User: How can a nanobody grip a surface where charged and polar side chains, already well served by water, surround an exposed stretch of strand? My target is an FMN-dependent NADH:quinone oxidoreductase from Burkholderiales.

Target: MKLLHLTFSPRGENSESTQLSQAIVDQLCNQYSISHITSRDWRLHATSAIDANYATALSSAARSSDEGLSYEGSLEESERLICELEEADMVVIGTPMHNFTVPATLKTWIDLVVRVNRSFTITPSGKVGTLSNKPVYIAIAAGGFFGSEQSRQPDFLTPYLKAILGTIGLHDLRFFSAQGMALDISKVKVQRQKALDRITSIGTEIIESEGT

Starting nanobody: QVQLQESGGGLVQAGGSLRLSCAASGRTSSIGGMGWFRQAPGKEREFVATINPSGSTAYYTDSVKGRFTISRDNAKNTVYLQMNSLKPDDTAVYYCAALLRGYTYTLNERDYAYWGQGTQVTVSS

The two are predicted to dock like this:
Amino acid sequence: MKLLHLTFSPRGENSESTQLSQAIVDQLCNQYSISHITSRDWRLHATSAIDANYATALSSAARSSDEGLSYEGSLEESERLICELEEADMVVIGTPMHNFTVPATLKTWIDLVVRVNRSFTITPSGKVGTLSNKPVYIAIAAGGFFGSEQSRQPDFLTPYLKAILGTIGLHDLRFFSAQGMALDISKVKVQRQKALDRITSIGTEIIESEGT
Amino acid sequence: QVQLQESGGGLVQAGGSLRLSCAASGRTSSIGGMGWFRQAPGKEREFVATINPSGSTAYYTDSVKGRFTISRDNAKNTVYLQMNSLKPDDTAVYYCAALLRGYTYTLNERDYAYWGQGTQVTVSS
Repeated sequence: MKLLHLTFSPRGENSESTQLSQAIVDQLCNQYSISHITSRDWRLHATSAIDANYATALSSAARSSDEGLSYEGSLEESERLICELEEADMVVIGTPMHNFTVPATLKTWIDLVVRVNRSFTITPSGKVGTLSNKPVYIAIAAGGFFGSEQSRQPDFLTPYLKAILGTIGLHDLRFFSAQGMALDISKVKVQRQKALDRITSIGTEIIESEGT
Repeated sequence: QVQLQESGGGLVQAGGSLRLSCAASGRTSSIGGMGWFRQAPGKEREFVATINPSGSTAYYTDSVKGRFTISRDNAKNTVYLQMNSLKPDDTAVYYCAALLRGYTYTLNERDYAYWGQGTQVTVSS
């Protein structure tokens, strides 16, 4: 099986979200025969600005104009990232929550992989994704608490990722969070362990209900 | 712009040990993770081990797990492969390889941008 690991924290390997995502990768390697892994740190990724050629591709209502497109700059990078995502059998994402949602680096990756007439098409009934469905494991770290329990802040990360990745055909999103990382060390340890306990059950869950 | 130089290969009896070194020079700030590959006579080159930039995460091919250890010394821009309990089937040319910055590790040979010249390891029965 082929695994794609993507991390988006500005703190790199020292971040809670990156470490939690690595624990998911390690667990998947323990439970499955993983023949290929590619790990990218988007903190270190060469900056990819959305350029005029990419903007033309996004705004084109003339799908036949693909012949006039140059695969340079942002469009070339978008194509490589979509191919990488298509080839993967499983995806693992590590991300912090910044300002109630995804950090800028994750938004940049999203803008490069969500592309009309490549990762989704427009039909009379709406947008239809072109990617084959696959598990997407998402490790989130946040200083505070979000969601329905103990929450004082809204969660715009989880519903956004469900909507936008669903647009390209990815519907099997599995979330793992380490919340309250700004608390004292004893409480942080408890929250980290709760997230790790959920991770150690990956691949030991009842699978017969999920058919391929 | 990046040069990789392997050393430490040689002839060893089965059950013996060797330590390979790979020194990186040139524009080493453009390097991400690093790895070792090997090619036996008449076979395709295969993945052996990979290590991330900090040295905190490593992966191995199944046939070397428990016998080989990859490590790195970033102050010296050097990656190592400690090979213990060597078998005749470990006989190969061993290649050091490096990733571009942004790749932390990969098992996929095609992702590696820089390659060393290789060092011969021969394990006699």

Model: It must repay the loss of that water with hydrogen bonds and packing. All structures and outcomes here are computed predictions, untested by experiment. Numbering is sequential along each chain, not by an antibody scheme. Mutations are in the nanobody, and each variant is compared with its parent, the best design so far.

User: Pro53 grazes target Glu13, Ser56 hydrogen-bonds to it, and Thr106 bonds to target Ile37 and Thr38. Does P53S+S56W+T106L impair binding?

Model: Yes, predicted binding is severely impaired, and no reliable pose emerges. Losing two hydrogen-bonding hydroxyls may be responsible.

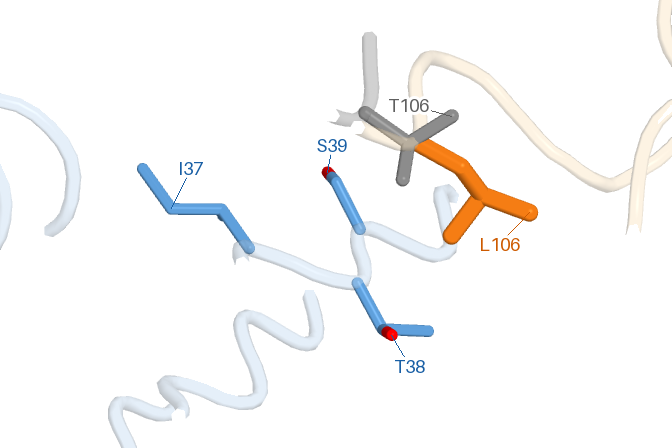
T106L near target Ile37, Thr38 and Ser39, with the old side chain gray, the new orange and target residues blue. These views use one predicted model apiece and draw its polar contacts as dashes; some don't hold up in repeat predictions, and the text doesn't count them.

User: Arg101 rests on target Leu44. Tyr105 hydrogen-bonds to target His5 and Gln22, packs against Gln22, Ile37 and Ser39, and pairs backbones with Ser39. How would you describe the impact of R101S+Y105Q?

Model: Negative, the prediction says, with no dependable placement. Both replacements probably offer too little packing surface.

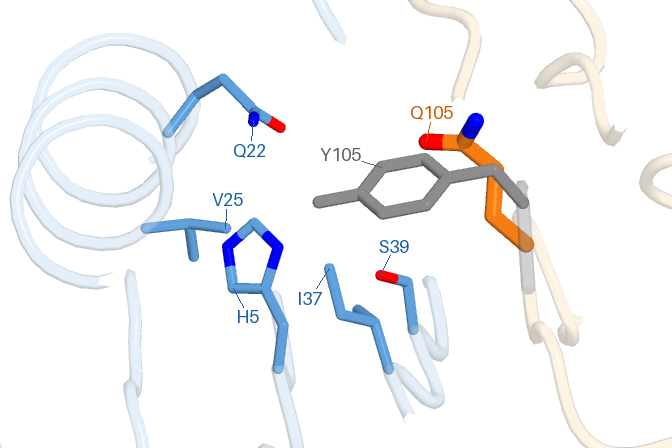
Y105Q near target His5, Gln22, Ile37 and Ser39.

User: Thr57 brushes target Gln22, and Gly102 pairs backbones with target Asp41. Is T57Q+G102V worth pursuing?

Model: No, it is predicted to bind far worse. Its pose is uncertain, though branched valine may distort a loop shape that glycine adopts easily.

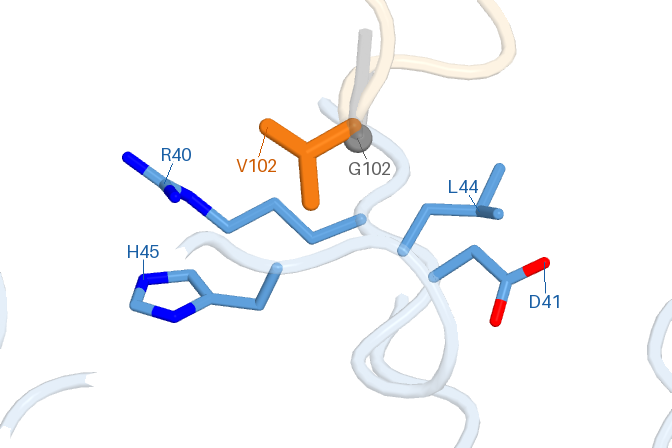
G102V on the parent's pose, near target Asp41, Leu44 and His45.

User: Tyr103 lies against target Thr38 and Arg40, hydrogen-bonding to the latter. Arg110 forms a salt bridge with target Glu87, and Asp111 bonds to Thr38. Does Y103W+R110K+D111Y retain less affinity than the parent?

Model: No, it is predicted to hold more, and becomes the parent. Trp103 keeps the packing without the hydrogen bond, Lys110 keeps the salt bridge, and Tyr111 rests on Thr38. Binder Leu107 replaces Asn108 against target His36. Broader aromatic cover may help, but no mutation is isolated.

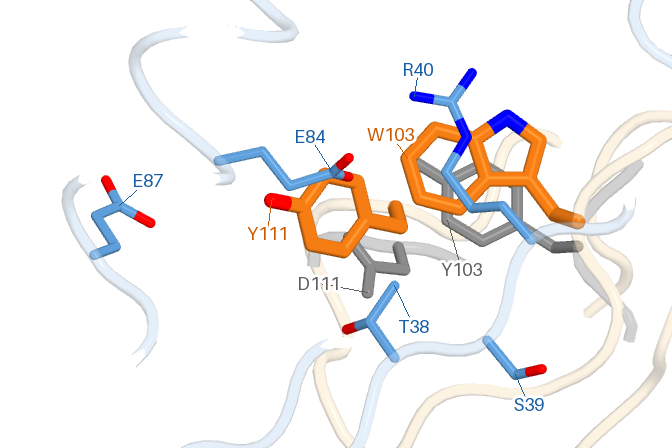
Y103W+D111Y near target Thr38, Arg40, Glu84 and Glu87.

User: Pro53 skims target Glu13, while Thr106 bonds to the target's Ile37 backbone and both bonds to and packs against Thr38. Classify the effect of P53R+T106N on binding as increased, decreased or unchanged.

Model: Sharply decreased in the model, with no trustworthy pose. Asparagine may miss threonine's geometry, or CDR2 may need proline's rigidity.

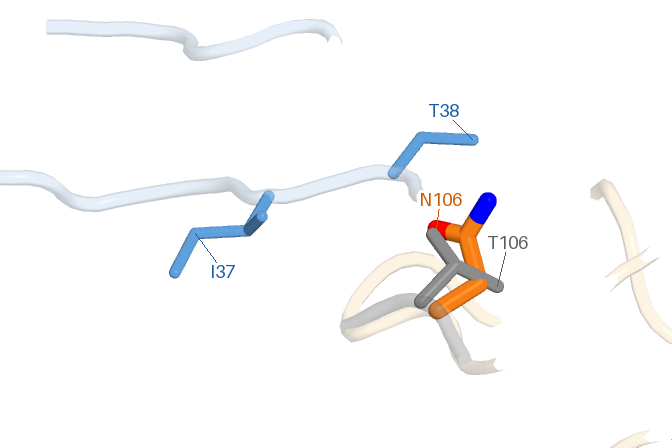
T106N on the parent's pose, near target Ile37 and Thr38.

User: Ser56 bonds to target Glu13, Tyr59 bonds to target Gln22 and Asp26 while touching Ile37, and Tyr111 covers target Thr38. Does S56V+Y59F+Y111F impair binding?

Model: Yes, predicted binding is impaired. Val56 has no stable contact, Phe59 keeps only Ile37, and Phe111 just grazes target Thr38 and Glu84. Each mutation removes a hydroxyl, so lost hydrogen bonds are the likely cost.

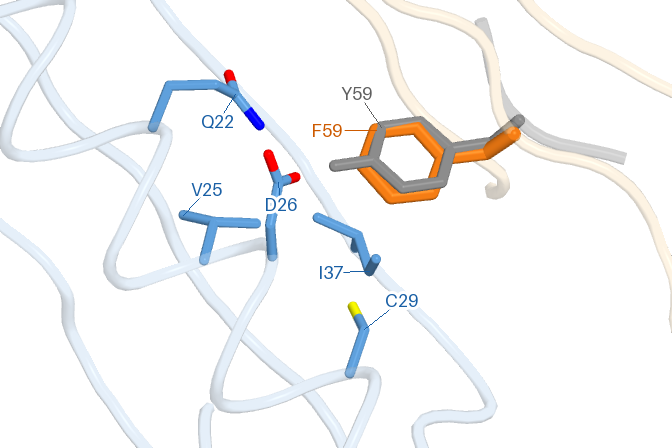
Y59F near target Gln22, Asp26 and Ile37.

User: Thr57 lightly touches target Gln22, and Leu107 rests on target His36 and pairs backbones with Ile37. How would you describe the impact of T57R+L107Y?

Model: Strongly negative, as modelled. Arg57 packs against Gln22 and gains a salt bridge to target Asp26, while Tyr107 keeps the pairing and covers target Ser35, His36 and Ile37. However, binder Tyr105 loses its bonds to target His5 and Gln22, and binder Trp103 leaves target Thr38. The new contacts seem to displace more valuable ones.

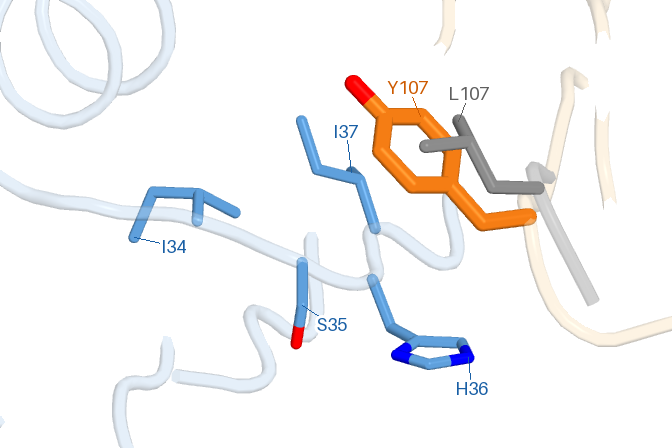
L107Y near target Ser35, His36 and Ile37.

User: Ser56 bonds to target Glu13, and Gly102 to the target's Asp41 backbone. Is S56L+G102F worth pursuing?

Model: No, expected binding is much weaker, and the pose is unresolved. Leucine cannot replace serine's hydrogen bond, and phenylalanine may crowd CDR3.

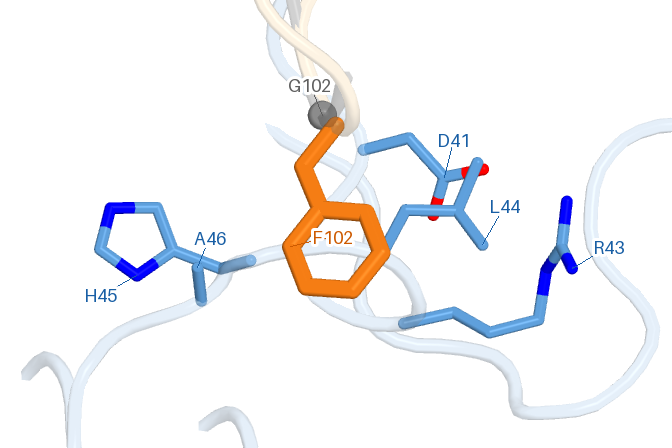
G102F on the parent's pose, near target Asp41, Leu44 and His45.

User: Asn52 hydrogen-bonds to target Glu13, and Leu100 makes no lasting contact. Does N52S+L100P retain less affinity than the parent?

Model: No, its computed affinity is higher, so both mutations carry forward. Ser52 keeps the bond, binder Ser54 now packs against Glu13, and binder Leu107 loses target His36. Pro100 makes no lasting contact either. Smaller serine may let CDR2 settle closer, or proline may stiffen CDR3; the contacts cannot tell which.

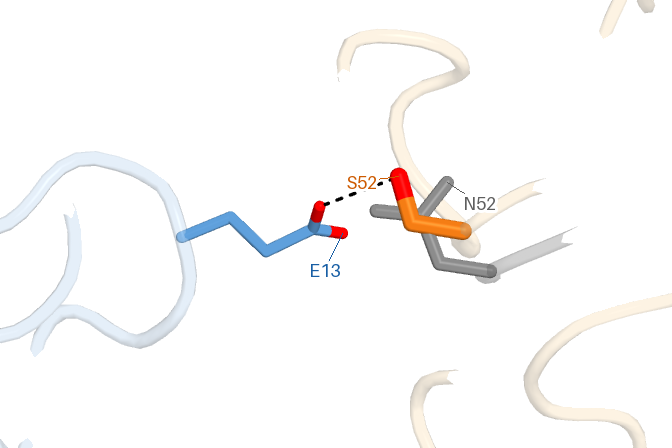
N52S beside target Glu13.

User: Ser54 touches target Glu13 and bonds to it through backbone and hydroxyl. Tyr59 bonds to target Gln22 and Asp26, and Gly102 to target Asp41. How would you classify binding after S54I+Y59F+G102T?

Model: Decreased, by prediction. Ile54 and Phe59 keep their packing but lose their side-chain hydrogen bonds, the probable cause. Thr102 preserves the backbone pairing and touches target His45, so a side chain can fit there.

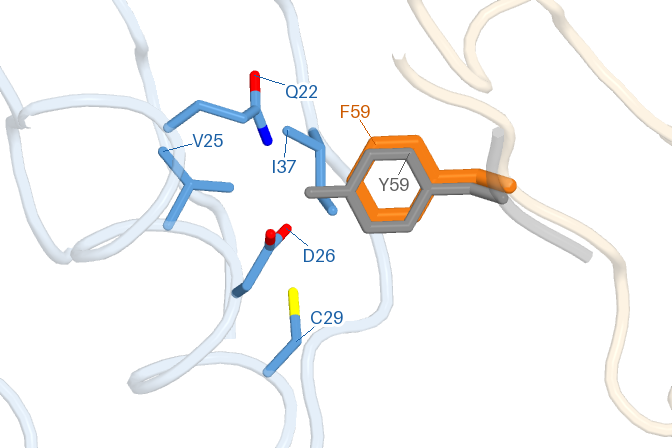
Y59F among target Gln22, Val25, Asp26 and Ile37.

User: Tyr105 bonds to target His5 and Gln22, and Tyr111 now only brushes target Thr38. Does Y105F+Y111F impair binding?

Model: Yes, modelled binding is greatly impaired, with no convincing pose. Only hydroxyls are removed, and its bonds make Tyr105's the likelier loss to matter.

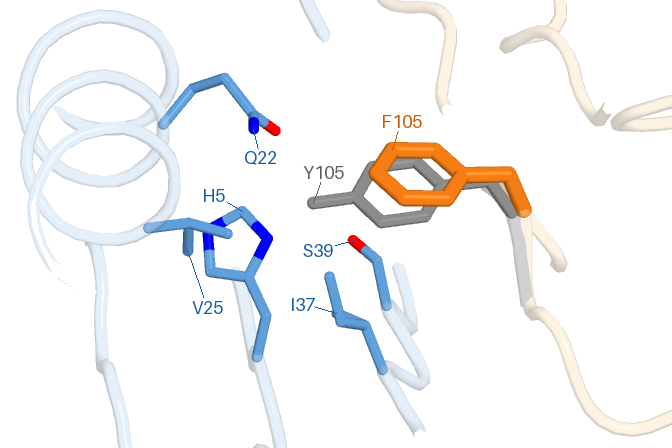
Y105F on the parent's pose, near target His5 and Gln22.

User: Tyr105 and Thr106 together hold target Ile37, Thr38 and Ser39. How would you describe the impact of Y105E+T106M?

Model: Very negative, according to the prediction, and no pose is reliable. Glutamate probably puts a charge where a ring packs best, and methionine lacks threonine's hydroxyl.

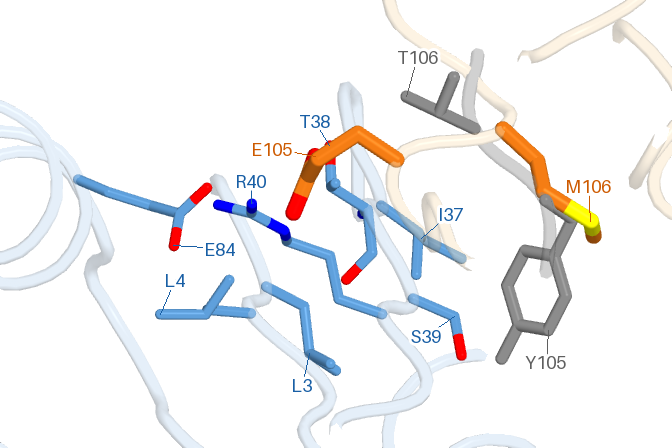
Y105E+T106M on the parent's pose, near target Ile37, Thr38 and Ser39.

User: Ser52 bonds to target Glu13, and Tyr105 to target His5, Gln22 and Ser39. Is S52I+Y105M worth pursuing?

Model: No, it is expected to bind far worse. The nanobody relocates: Ile52 and Met105 touch target Thr130, and Met105 also makes backbone bonds to target Asn117 and Thr121. Removing polar anchors from both loops plausibly undoes the original fit.

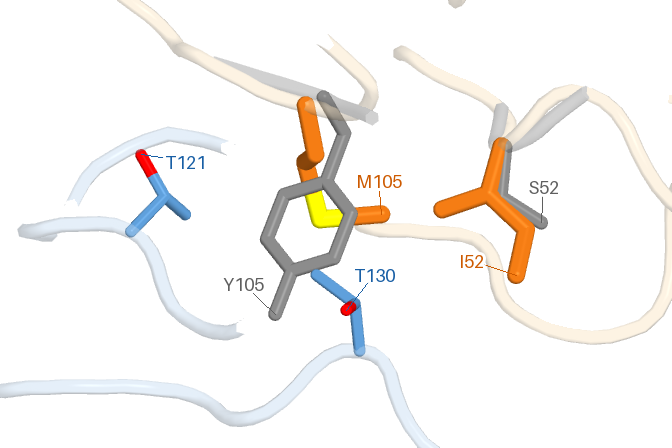
S52I+Y105M near target Thr121 and Thr130, with the parent laid onto the variant's pose.

User: Tyr59 and Tyr105 both bond to target Gln22, and respectively to target Asp26 and His5. Does Y59F+Y105F retain less affinity than the parent?

Model: Yes, far less is predicted, without a credible pose. The rings alone apparently cannot replace the hydrogen-bond network around Gln22.

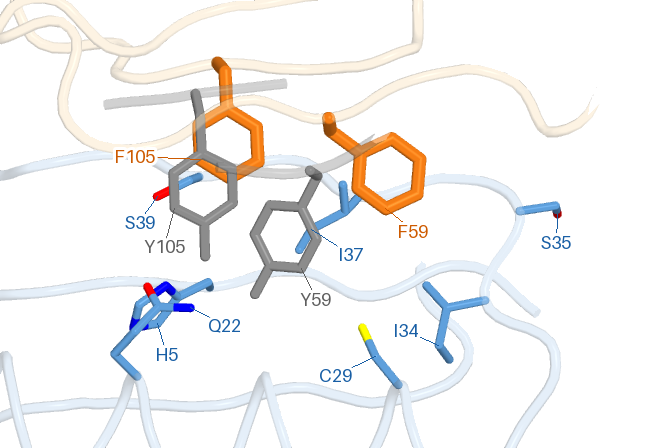
Y59F+Y105F near target His5, Gln22 and Ile37.

User: Arg101 lies against target Leu44, and Tyr105 links target His5 and Gln22. Classify the effect of R101Y+Y105H on binding.

Model: Greatly decreased, as computed, with the placement uncertain. Histidine can hydrogen-bond but may lack tyrosine's reach, and replacing Arg101 may contribute.

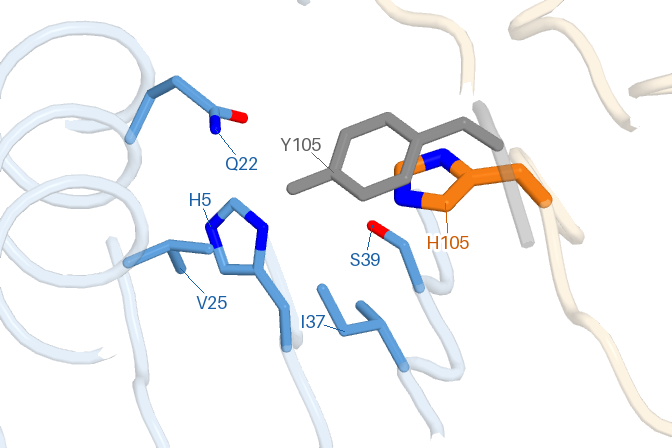
Y105H near target His5, Gln22 and Ser39.

User: Gly102, Tyr105 and Leu107 pair backbones with target Asp41, Ser39 and Ile37, respectively. Does G102R+Y105S+L107I impair binding?

Model: Yes, predicted binding falls steeply, and no clear pose remains. Backbone pairing probably needs suitable side chains to support it, and serine offers little of tyrosine's packing.

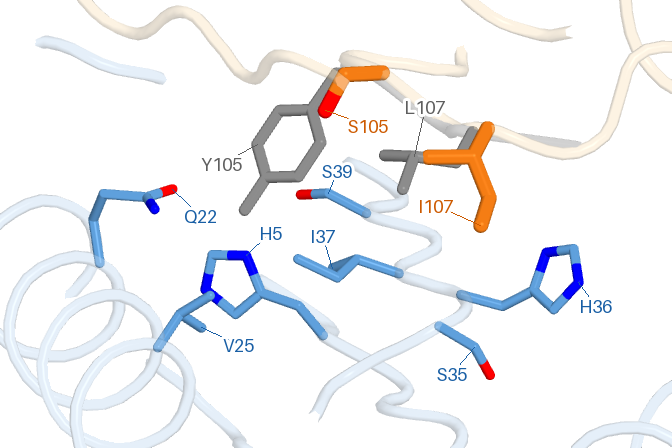
Y105S+L107I on the parent's pose, near target Gln22, His36, Ile37 and Ser39.

User: Ser52 and Ser56 bond to target Glu13, which Pro53 grazes. How would you describe the impact of S52D+P53G+S56R?

Model: Negative, in the model. Arg56 bonds to the Glu13 backbone, Gly53 has no stable contact, and Asp52 puts a negative charge beside the glutamate. Repulsion and a looser loop are plausible causes.

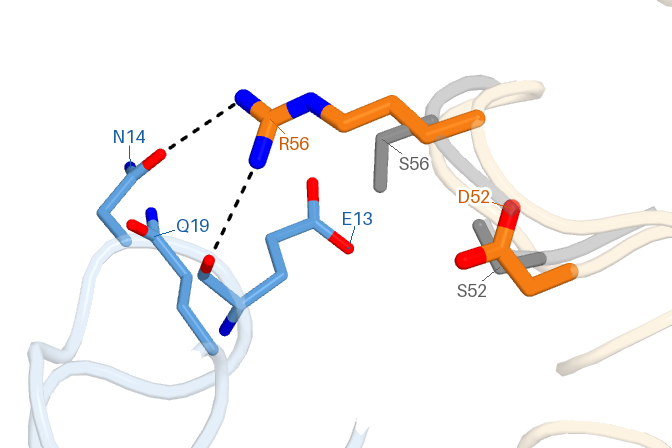
S52D+S56R near target Glu13, Asn14 and Gln19.

User: Which design comes out best?

Model: The one carrying N52S+L100P+Y103W+R110K+D111Y. It is predicted to bind far better than the start, with moderate confidence in its interface.

Final nanobody: QVQLQESGGGLVQAGGSLRLSCAASGRTSSIGGMGWFRQAPGKEREFVATISPSGSTAYYTDSVKGRFTISRDNAKNTVYLQMNSLKPDDTAVYYCAALPRGWTYTLNEKYYAYWGQGTQVTVSS

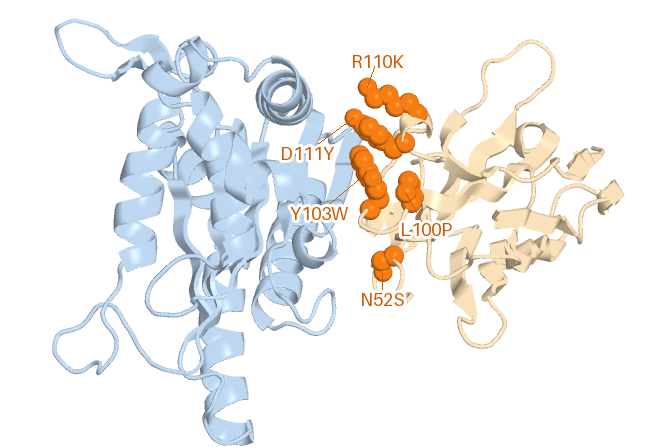
The final complex, with the target pale blue, the nanobody pale orange and mutated side chains as orange spheres.

User: What does this target want from a binder?

Model: The predictions favor a CDR3 that pairs with the target strand from Ile37 to Asp41, through the backbones of binder Gly102, Thr104, Tyr105 and Leu107. Tyr105 supplies a ring for packing and a hydroxyl for target His5 and Gln22. Binder Thr106 adds compact hydrogen bonding, and binder Trp103 covers target Thr38 and Arg40.

In CDR2, they favor small hydroxyl-bearing residues at 52, 54 and 56 around target Glu13, and tyrosine at 59 for target Gln22 and Asp26.

They disfavor removing those hydroxyls, placing an acid near Glu13, replacing binder Pro53 or Gly102, and adding bulk at 57 and 107 together. Because the mutations come in groups, each single-position preference remains an inference.